Design review of a minibinder against a BadM/Rrf2 family regulator

The target is a BadM/Rrf2 family transcriptional regulator from Alphaproteobacteria, and the sequence used may be a single domain of it. The site lies in the N-terminal part of the chain, across helices and adjoining loops that mix hydrophobic, polar and basic side chains.

Target sequence: MRLTSFTDYGLRMLMRLASAPCHAFTTAELATEFALSRNHLAKIAQRLAQAGIIETRRGGKGGACLALPPEQIRLGHVVRILEEGSALVECLGPSGTCTIDGSCRLKTRLKAAQRAFLDELDRATLADIALPPCPVDPA

The starting binder has 84 residues and meets the site with three helices and a loop: SAKAKAIKRMNKLDDMIDALFKDPSVSKKAKKLLKAGMDDVIDEFPRYLDEHGDGPLSASSIELFAKMMEDFLKEAEKIIKENN

Structure prediction before any mutation:
């Protein structure tokens, strides 16, 4: 099973937000850190905000921060949100190779493996994978 | 480096796309279609990366996304003309 780049980038964004939960990070700051398009990050942020994982603000001081404590955000839940509409179950062309009886049994086993993968991720929280804080100058 | 050049190209294209979204001469209908088109670019990128890229955050993956944004900008001219 393979996570999409959209999910990879979303997890990286959340790991940075978890490093400083009270700090609002701008899309520009995150885009620079991860070498990603600002438009790409904005869509990721929209998906996460719609799911209640982050809060976003508009304007010159806009940014994103976690809407929940990092220890309350399960990784499997995040992956389900970010992979929503994903063709992990891409199946199956009825024509060709997938019409054999074995294809139904394979699909069943792949679905079970996907569930086990997500269940294992749900044993961890965003707090478990948070990035270390950025170094700051002494005051 | 190749990665730094790719990032610079990507950021320039982002600036151009952002300028379209802010342009008051572009109608509200056209802007809605442009945003939907950019969403399609982002939704298609994982498949393109699987076919062409060396993995996420590589110079080639950044150039691939930049190329997709460049192609989108060419289509954006048509969208604006048809919906302004």
């Amino acid at each position: 099973m393979r996570l999409t780049s959209f999910t990879d980038y979303g997890l990286r964004m959340l790991m940075r937000l978890a490093s400083a939960p009270c700090h609002a990070f701008t899309t520009a700051e995150l885009a620079t850190e991860f070498a990603l398009s600002r438009n790409h990050l904005a869509k990721i942020a929209q998906r996460l905000a719609q799911a209640g994982i982050i809060e976003t603000r508009r304007g010159g001081k806009g940014g994103a921060c976690l809407a929940l404590p990092p220890e309350q955000i399960r990784l499997g839940h995040v992956v389900r949100i970010l992979e929503e509409g994903s063709a992990l179950v891409e199946c199956l062309g009825p024509s060709g190779t997938c019409t054999i009886d074995g294809s139904c049994r394979l699909k069943t086993r792949l679905k079970a493996a996907q569930r086990a993968f997500l269940d294992e991720l749900d044993r961890a929280t965003l707090a478990d994978i948070a990035l270390p804080p950025c170094p700051v100058d002494p005051a | 480096s190749a990665k730094a050049k790719a990032i610079k190209r990507m950021n320039k294209l982002d600036d151009m796309i952002d300028a379209l979204f802010k342009d008051p001469s572009v109608s509200k209908k056209a802007k809605k279609l442009l945003k939907a088109g950019m969403d399609d670019v982002i939704d298609e990128f994982p498949r393109y990366l699987d076919e062409h890229g060396d993995g996420p955050l590589s110079a080639s993956s950044i150039e691939l996304f930049a190329k997709m944004m460049e192609d989108f900008l060419k289509e954006a001219e048509k969208i604006i003309k048809e919906n302004n």

All structures and binding effects here are predictions from modelled interfaces, not measurements. Each trial mutates the working design, meaning the best so far, and is compared with it.

Trial 1 is P56V+L57F, in the binder's loop. P56 rests against target Y9, and L57 against target Y9, R12 and F34. The variant is predicted to bind less strongly. V56 adds contact with S5 and a backbone hydrogen bond to Y9, and F57 keeps the leucine's partners, but binder F45 loses Y9. Replacing proline may loosen the loop, though the two mutations cannot be separated.

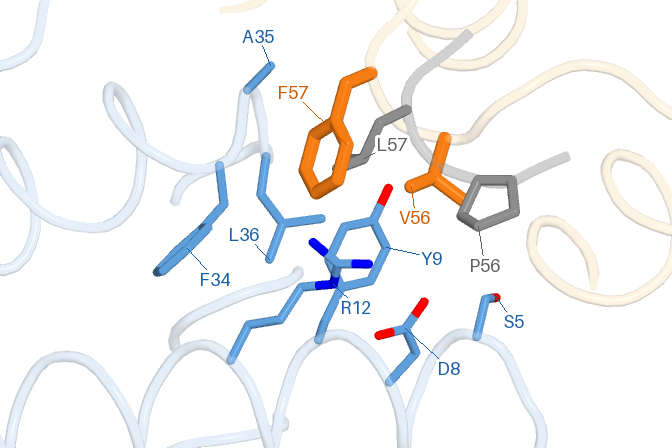
P56V+L57F near target S5, Y9, R12 and F34, with old side chains in gray, new ones in orange and target residues in blue. Here and below, any dashes link polar atoms that lie close in one sampled model; the description keeps to bonds found in a majority of the models.

Trial 2 is D50E+F65H. D50, on binder helix 2, forms a salt bridge with target R2, while F65, on helix 3, lies against target S37 and H40. Under this pair, predicted affinity goes down sharply, and the binder cannot be placed reliably. A longer acid or a more polar ring could be responsible.

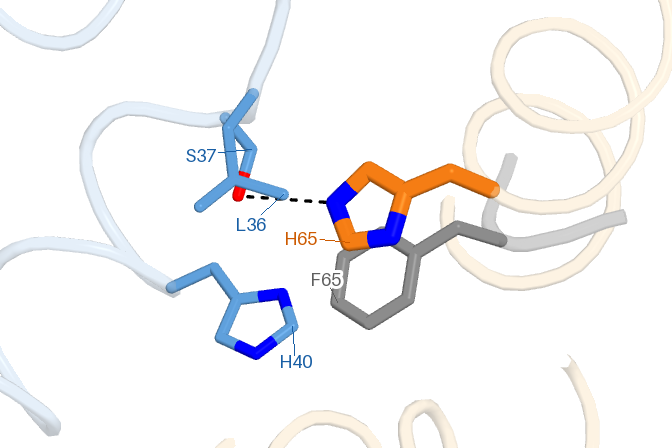
F65H beside target L36, S37 and H40.

Trial 3 is D14E+D43A. D14, on binder helix 1, hydrogen bonds to target S37, N39 and the backbone of R38. D43, on helix 2, forms a salt bridge with target K43. The variant is predicted to be a far worse binder than the working design, with no trustworthy binding mode. Glutamate may overreach the aspartate's partners, but the removal of the charge facing K43 could also matter.

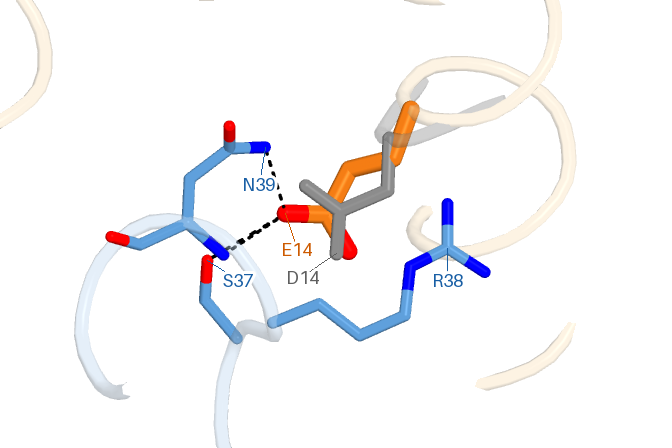
D14E beside target S37, R38 and N39.

Trial 4, D14S, changes only the aspartate bonded to target S37, R38 and N39. For this variant, predicted affinity falls steeply, and its placement is uncertain. Serine is shorter and uncharged, so it probably cannot span the same hydrogen bonds or complement the nearby arginine.

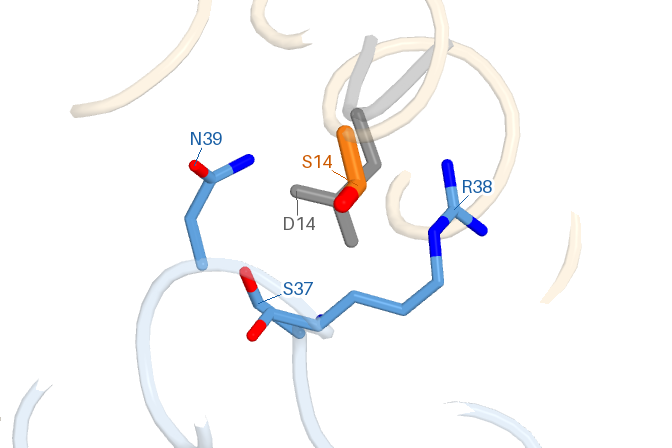
D14S near target S37, R38 and N39, with the variant overlaid on the earlier design's pose.

Trial 5 is I7Y+P46F. I7, on binder helix 1, touches target A35, and P46, in helix 2, touches target T4. For binding to the target, the pair is predicted to be beneficial. Y7 hydrogen bonds to the backbone of target A31, T32 and L36, while F46 settles against S5, F6, H40 and I44. Binder L49 now reaches S5, and D39 trades its backbone hydrogen bond to K43 for a salt bridge, though D18 loses its bond to N39. The phenyl ring plausibly fills a partly hydrophobic space, and removing proline may steady the helix, but this trial cannot divide the credit. Both mutations enter the working design.

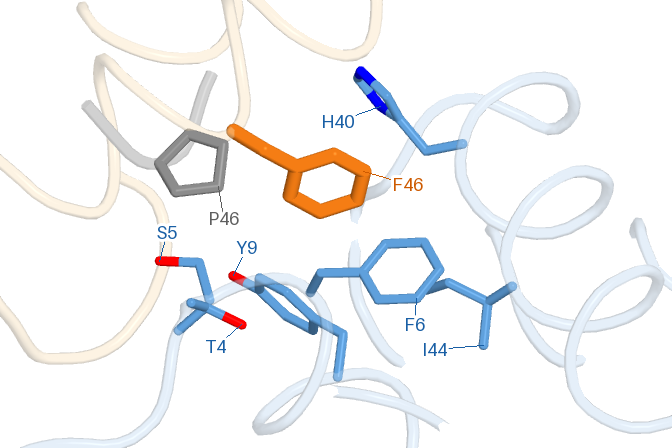
P46F among target T4, S5, F6, H40 and I44.

Trial 6 is D14S+D50Q. Binder D14 still bonds to target S37, R38 and N39, while D50 now touches target T4 and hydrogen bonds to the side chain and backbone of S5. Carrying these mutations, the binder is expected to attach far less firmly, and no dependable complex emerges. D14S alone was already predicted to be damaging, so little can be learned about glutamine at 50.

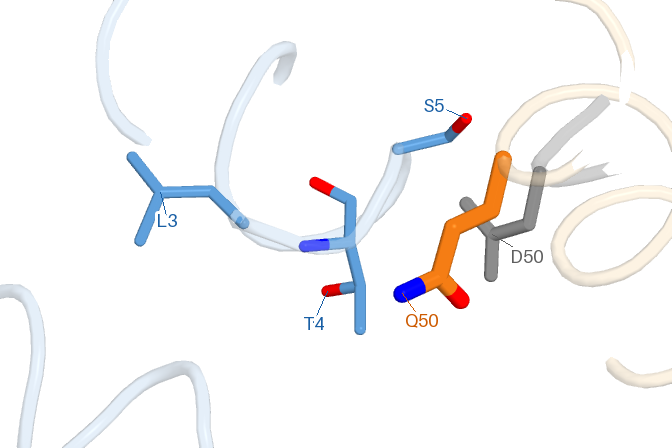
D50Q near target L3, T4 and S5, with the variant overlaid on the earlier design's pose.

Trial 7, D14Q+D50V, replaces the same aspartates, which face target S37 to N39 and target T4 and S5, respectively. The variant is predicted to bind much less strongly, and its position on the target is unresolved. Glutamine is longer and neutral, and valine's side chain cannot hydrogen bond, so either polar anchor may have failed.

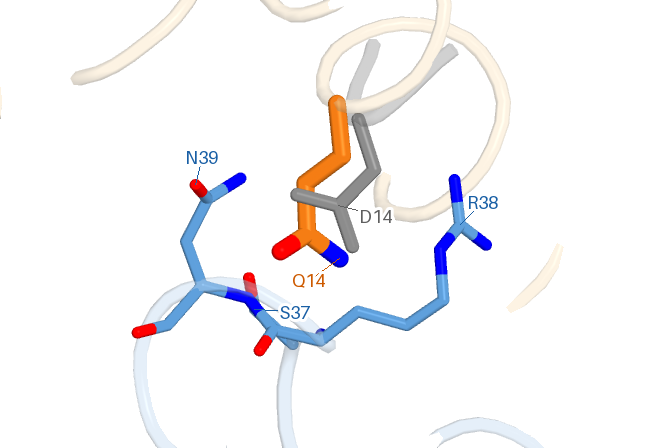
D14Q near target S37, R38 and N39, with the variant overlaid on the earlier design's pose.

Trial 8 is F46K, at the binder ring that sits among target S5, F6, H40 and I44. Under F46K, predicted affinity goes down sharply, leaving no credible docked arrangement. Lysine likely forfeits the ring's packing while bringing positive charge to a partly hydrophobic patch near target K43.

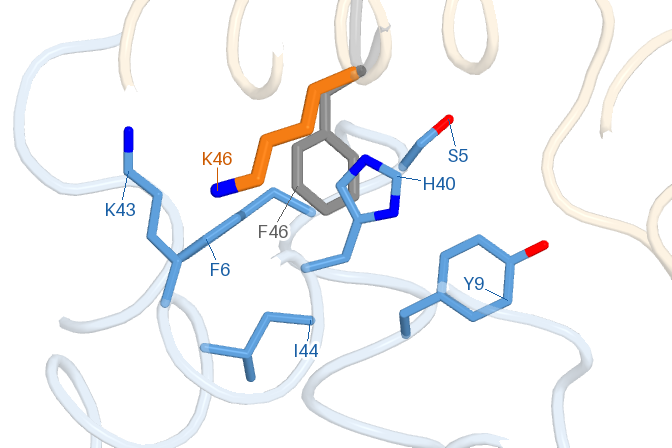
F46K near target S5, F6, H40, K43 and I44, with the variant overlaid on the earlier design's pose.

Trial 9 is D14H, again at the binder aspartate that engages target S37, R38 and N39. The variant is modelled as a far worse binder than the working design. H14 still touches R38 and hydrogen bonds to N39, but the bonds to S37 and the R38 backbone disappear, as does binder D18's salt bridge with R38. Together with D14S, this suggests that the position needs a compact carboxylate and that polarity alone is insufficient.

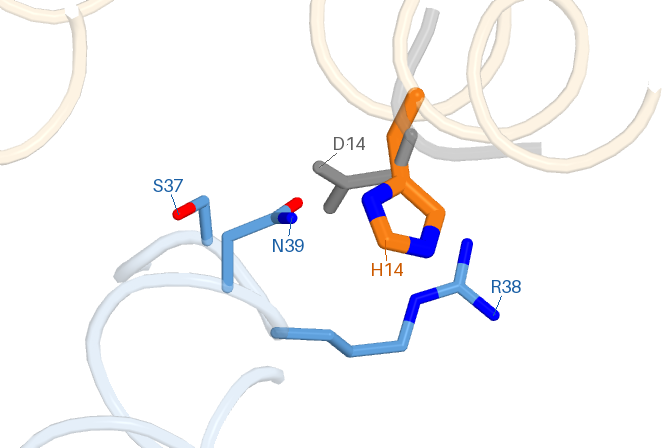
D14H beside target S37, R38 and N39.

Trial 10 is D50E alone, at the binder residue that touches target T4 and hydrogen bonds to S5. For this variant, predicted affinity falls far below that of the working design. E50 keeps those interactions, and binder F46 loses target I44 while small contacts appear elsewhere. The contacts do not explain so large a drop, although the longer side chain may fit with more strain.

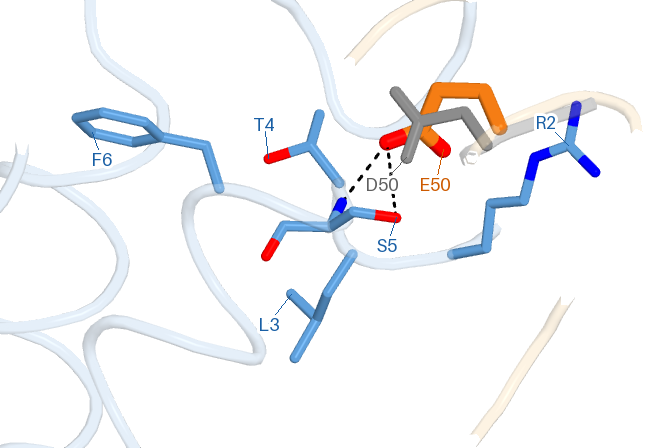
D50E beside target R2, T4, S5 and F6.

Trial 11 is D15S+L49S. D15, on binder helix 1, forms a salt bridge with target R38, and L49, on helix 2, leans against target S5. The pair is predicted to be detrimental to binding. Each serine hydrogen bonds to its predecessor's partner, while binder Y7 loses T32 and D14 packs less closely with R38. These hydrogen bonds seem a poor exchange for a charge pair and a leucine's bulk, though neither mutation is tested alone.

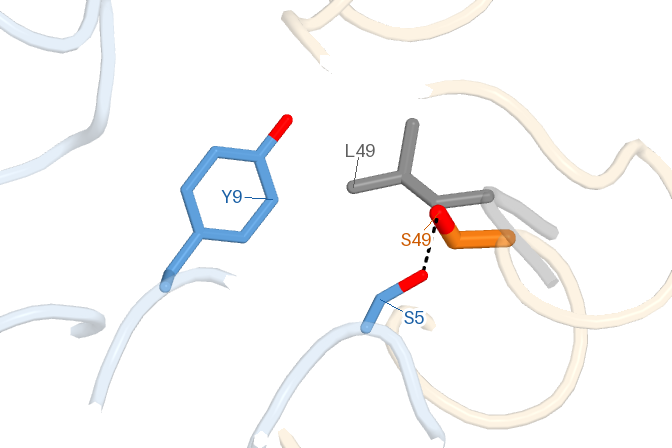
L49S beside target S5 and Y9.

Trial 12 is M10W+I62L. M10, on binder helix 1, lies against target L36 and S37, whereas I62, on helix 3, only grazes target A35. With these mutations, the binder is expected to attach less firmly. W10 extends to H40, L62 makes no lasting target contact, and binder Y7 loses T32. Tryptophan may crowd the interface, or leucine may alter the binder's own packing.

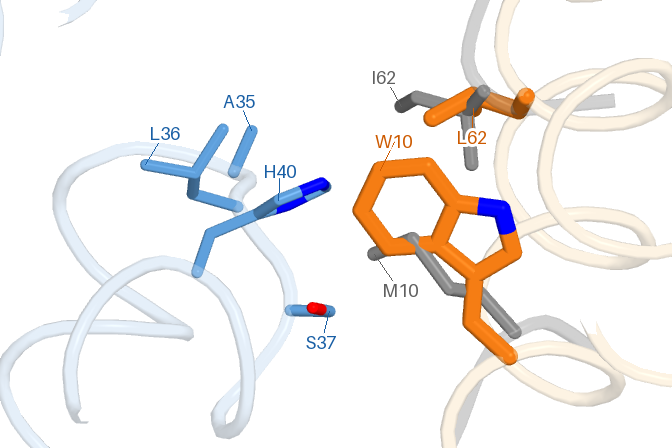
M10W+I62L near target A35, L36, S37 and H40.

Trial 13 is F65M, at the binder helix 3 ring that meets target S37 and H40. The variant is predicted to bind much more strongly. M65 keeps H40 and contacts L36 in place of S37. Binder D14 gains a salt bridge with R38, D18 regains its hydrogen bond to N39, and D39 returns from a salt bridge to a backbone hydrogen bond with K43. A flexible hydrophobic side chain may fit here better than a rigid ring, letting helix 1 seat its acids more favorably. F65M joins the working design.

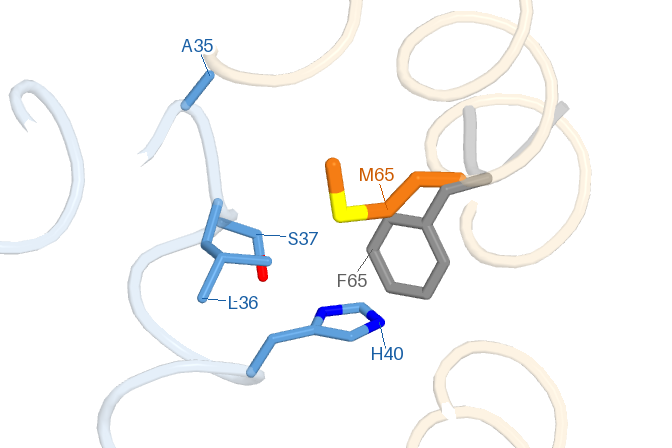
F65M beside target L36, S37 and H40.

Trial 14 is D39S, on binder helix 2, where the aspartate hydrogen bonds to target K43 through its backbone. Under D39S, predicted affinity holds about steady. S39 retains that bond and adds one from its side chain, so the charge appears dispensable here. The working design keeps D39.

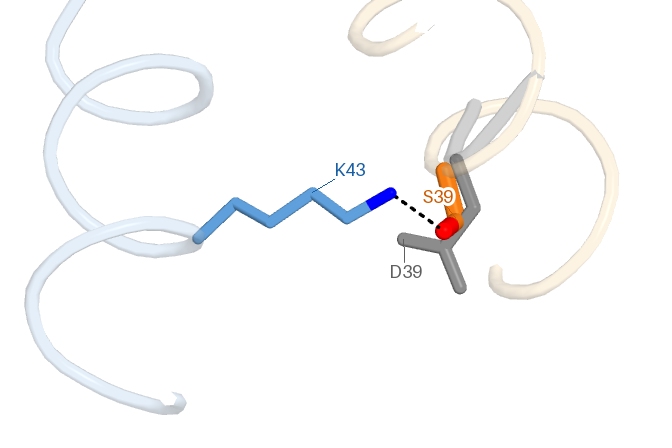
D39S beside target K43.

Trial 15 is L57Y, at the binder loop residue now touching target Y9 and A35. The variant is predicted to be about as good a binder as the working design. Y57 hydrogen bonds to target D8, R12 and Y9 and lies against Y9, R12 and F34, while binder F46 loses H40. The new bonds may do little more than replace bonds to water. L57 stays.

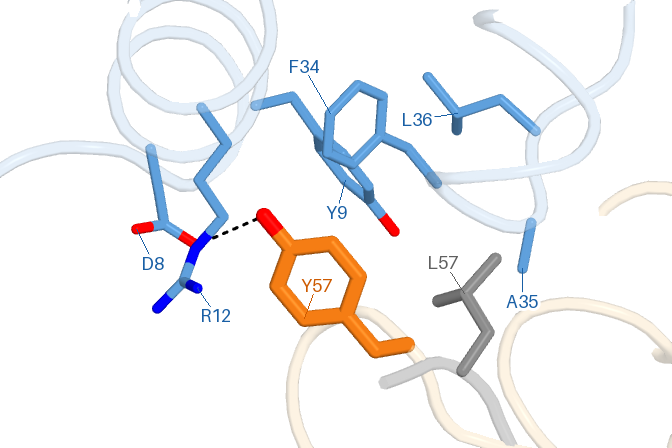
L57Y near target D8, Y9, R12 and F34.

Trial 16 is Y7A. Binder Y7 touches target T32 and A35 and hydrogen bonds to the backbone of A31, T32 and L36. For this variant, predicted affinity stays roughly level. A7 has no persistent target contact, and D14 loses its salt bridge with R38, though binder M38 and I62 pick up N39 and A35. The tyrosine seems to add little in this background, which suggests that P46F supplied most of the gain in trial 5. Y7 is retained.

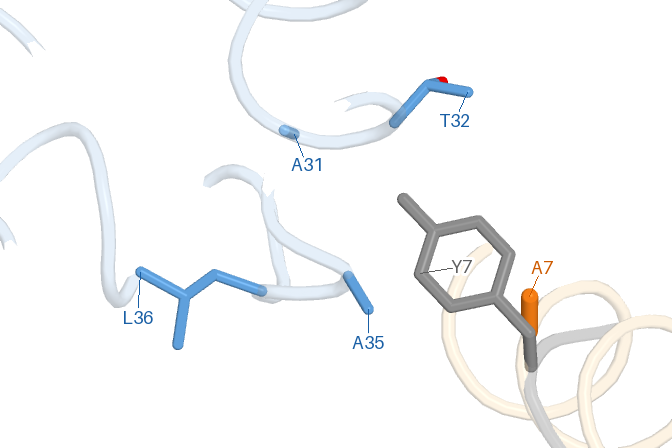
Y7A near target A31, T32, A35 and L36.

The best design overall comes from trial 13 and carries I7Y+P46F+F65M. Its interface is modelled with confidence, and it is predicted to bind far better than the starting design.

Final sequence: SAKAKAYKRMNKLDDMIDALFKDPSVSKKAKKLLKAGMDDVIDEFFRYLDEHGDGPLSASSIELMAKMMEDFLKEAEKIIKENN

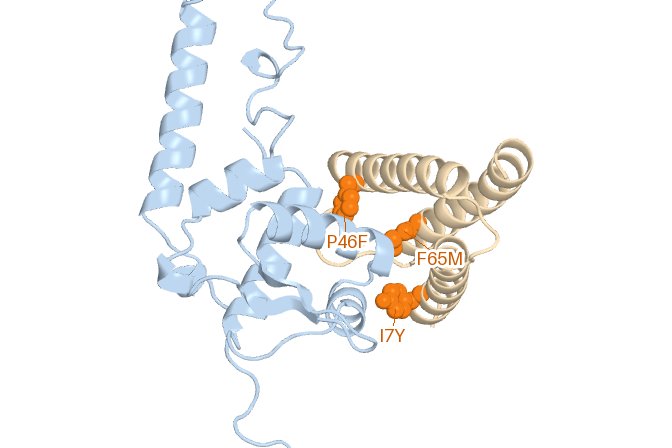
The final complex, with the target in pale blue, the binder in pale orange and the side chains that differ from the start as orange spheres.

The predictions favor a binder with short acidic anchors and well-fitted hydrophobic side chains. They favor aspartate at binder position 14, facing target S37, R38 and N39, with D15 and D18 also pairing with R38, and aspartate at 50, facing target T4 and S5. Position 46 does best with phenylalanine against target F6, H40 and I44, and position 65 with methionine against target L36 and H40. Binder positions 7, 39 and 57 tolerate the single substitutions tried, and extra hydrogen bonds there bring no clear predicted gain.

The changes to avoid are replacing D14, lengthening D50 even with its charge preserved, and putting lysine at 46. The predictions also disfavor D15S+L49S, M10W+I62L and P56V+L57F, though only as pairs.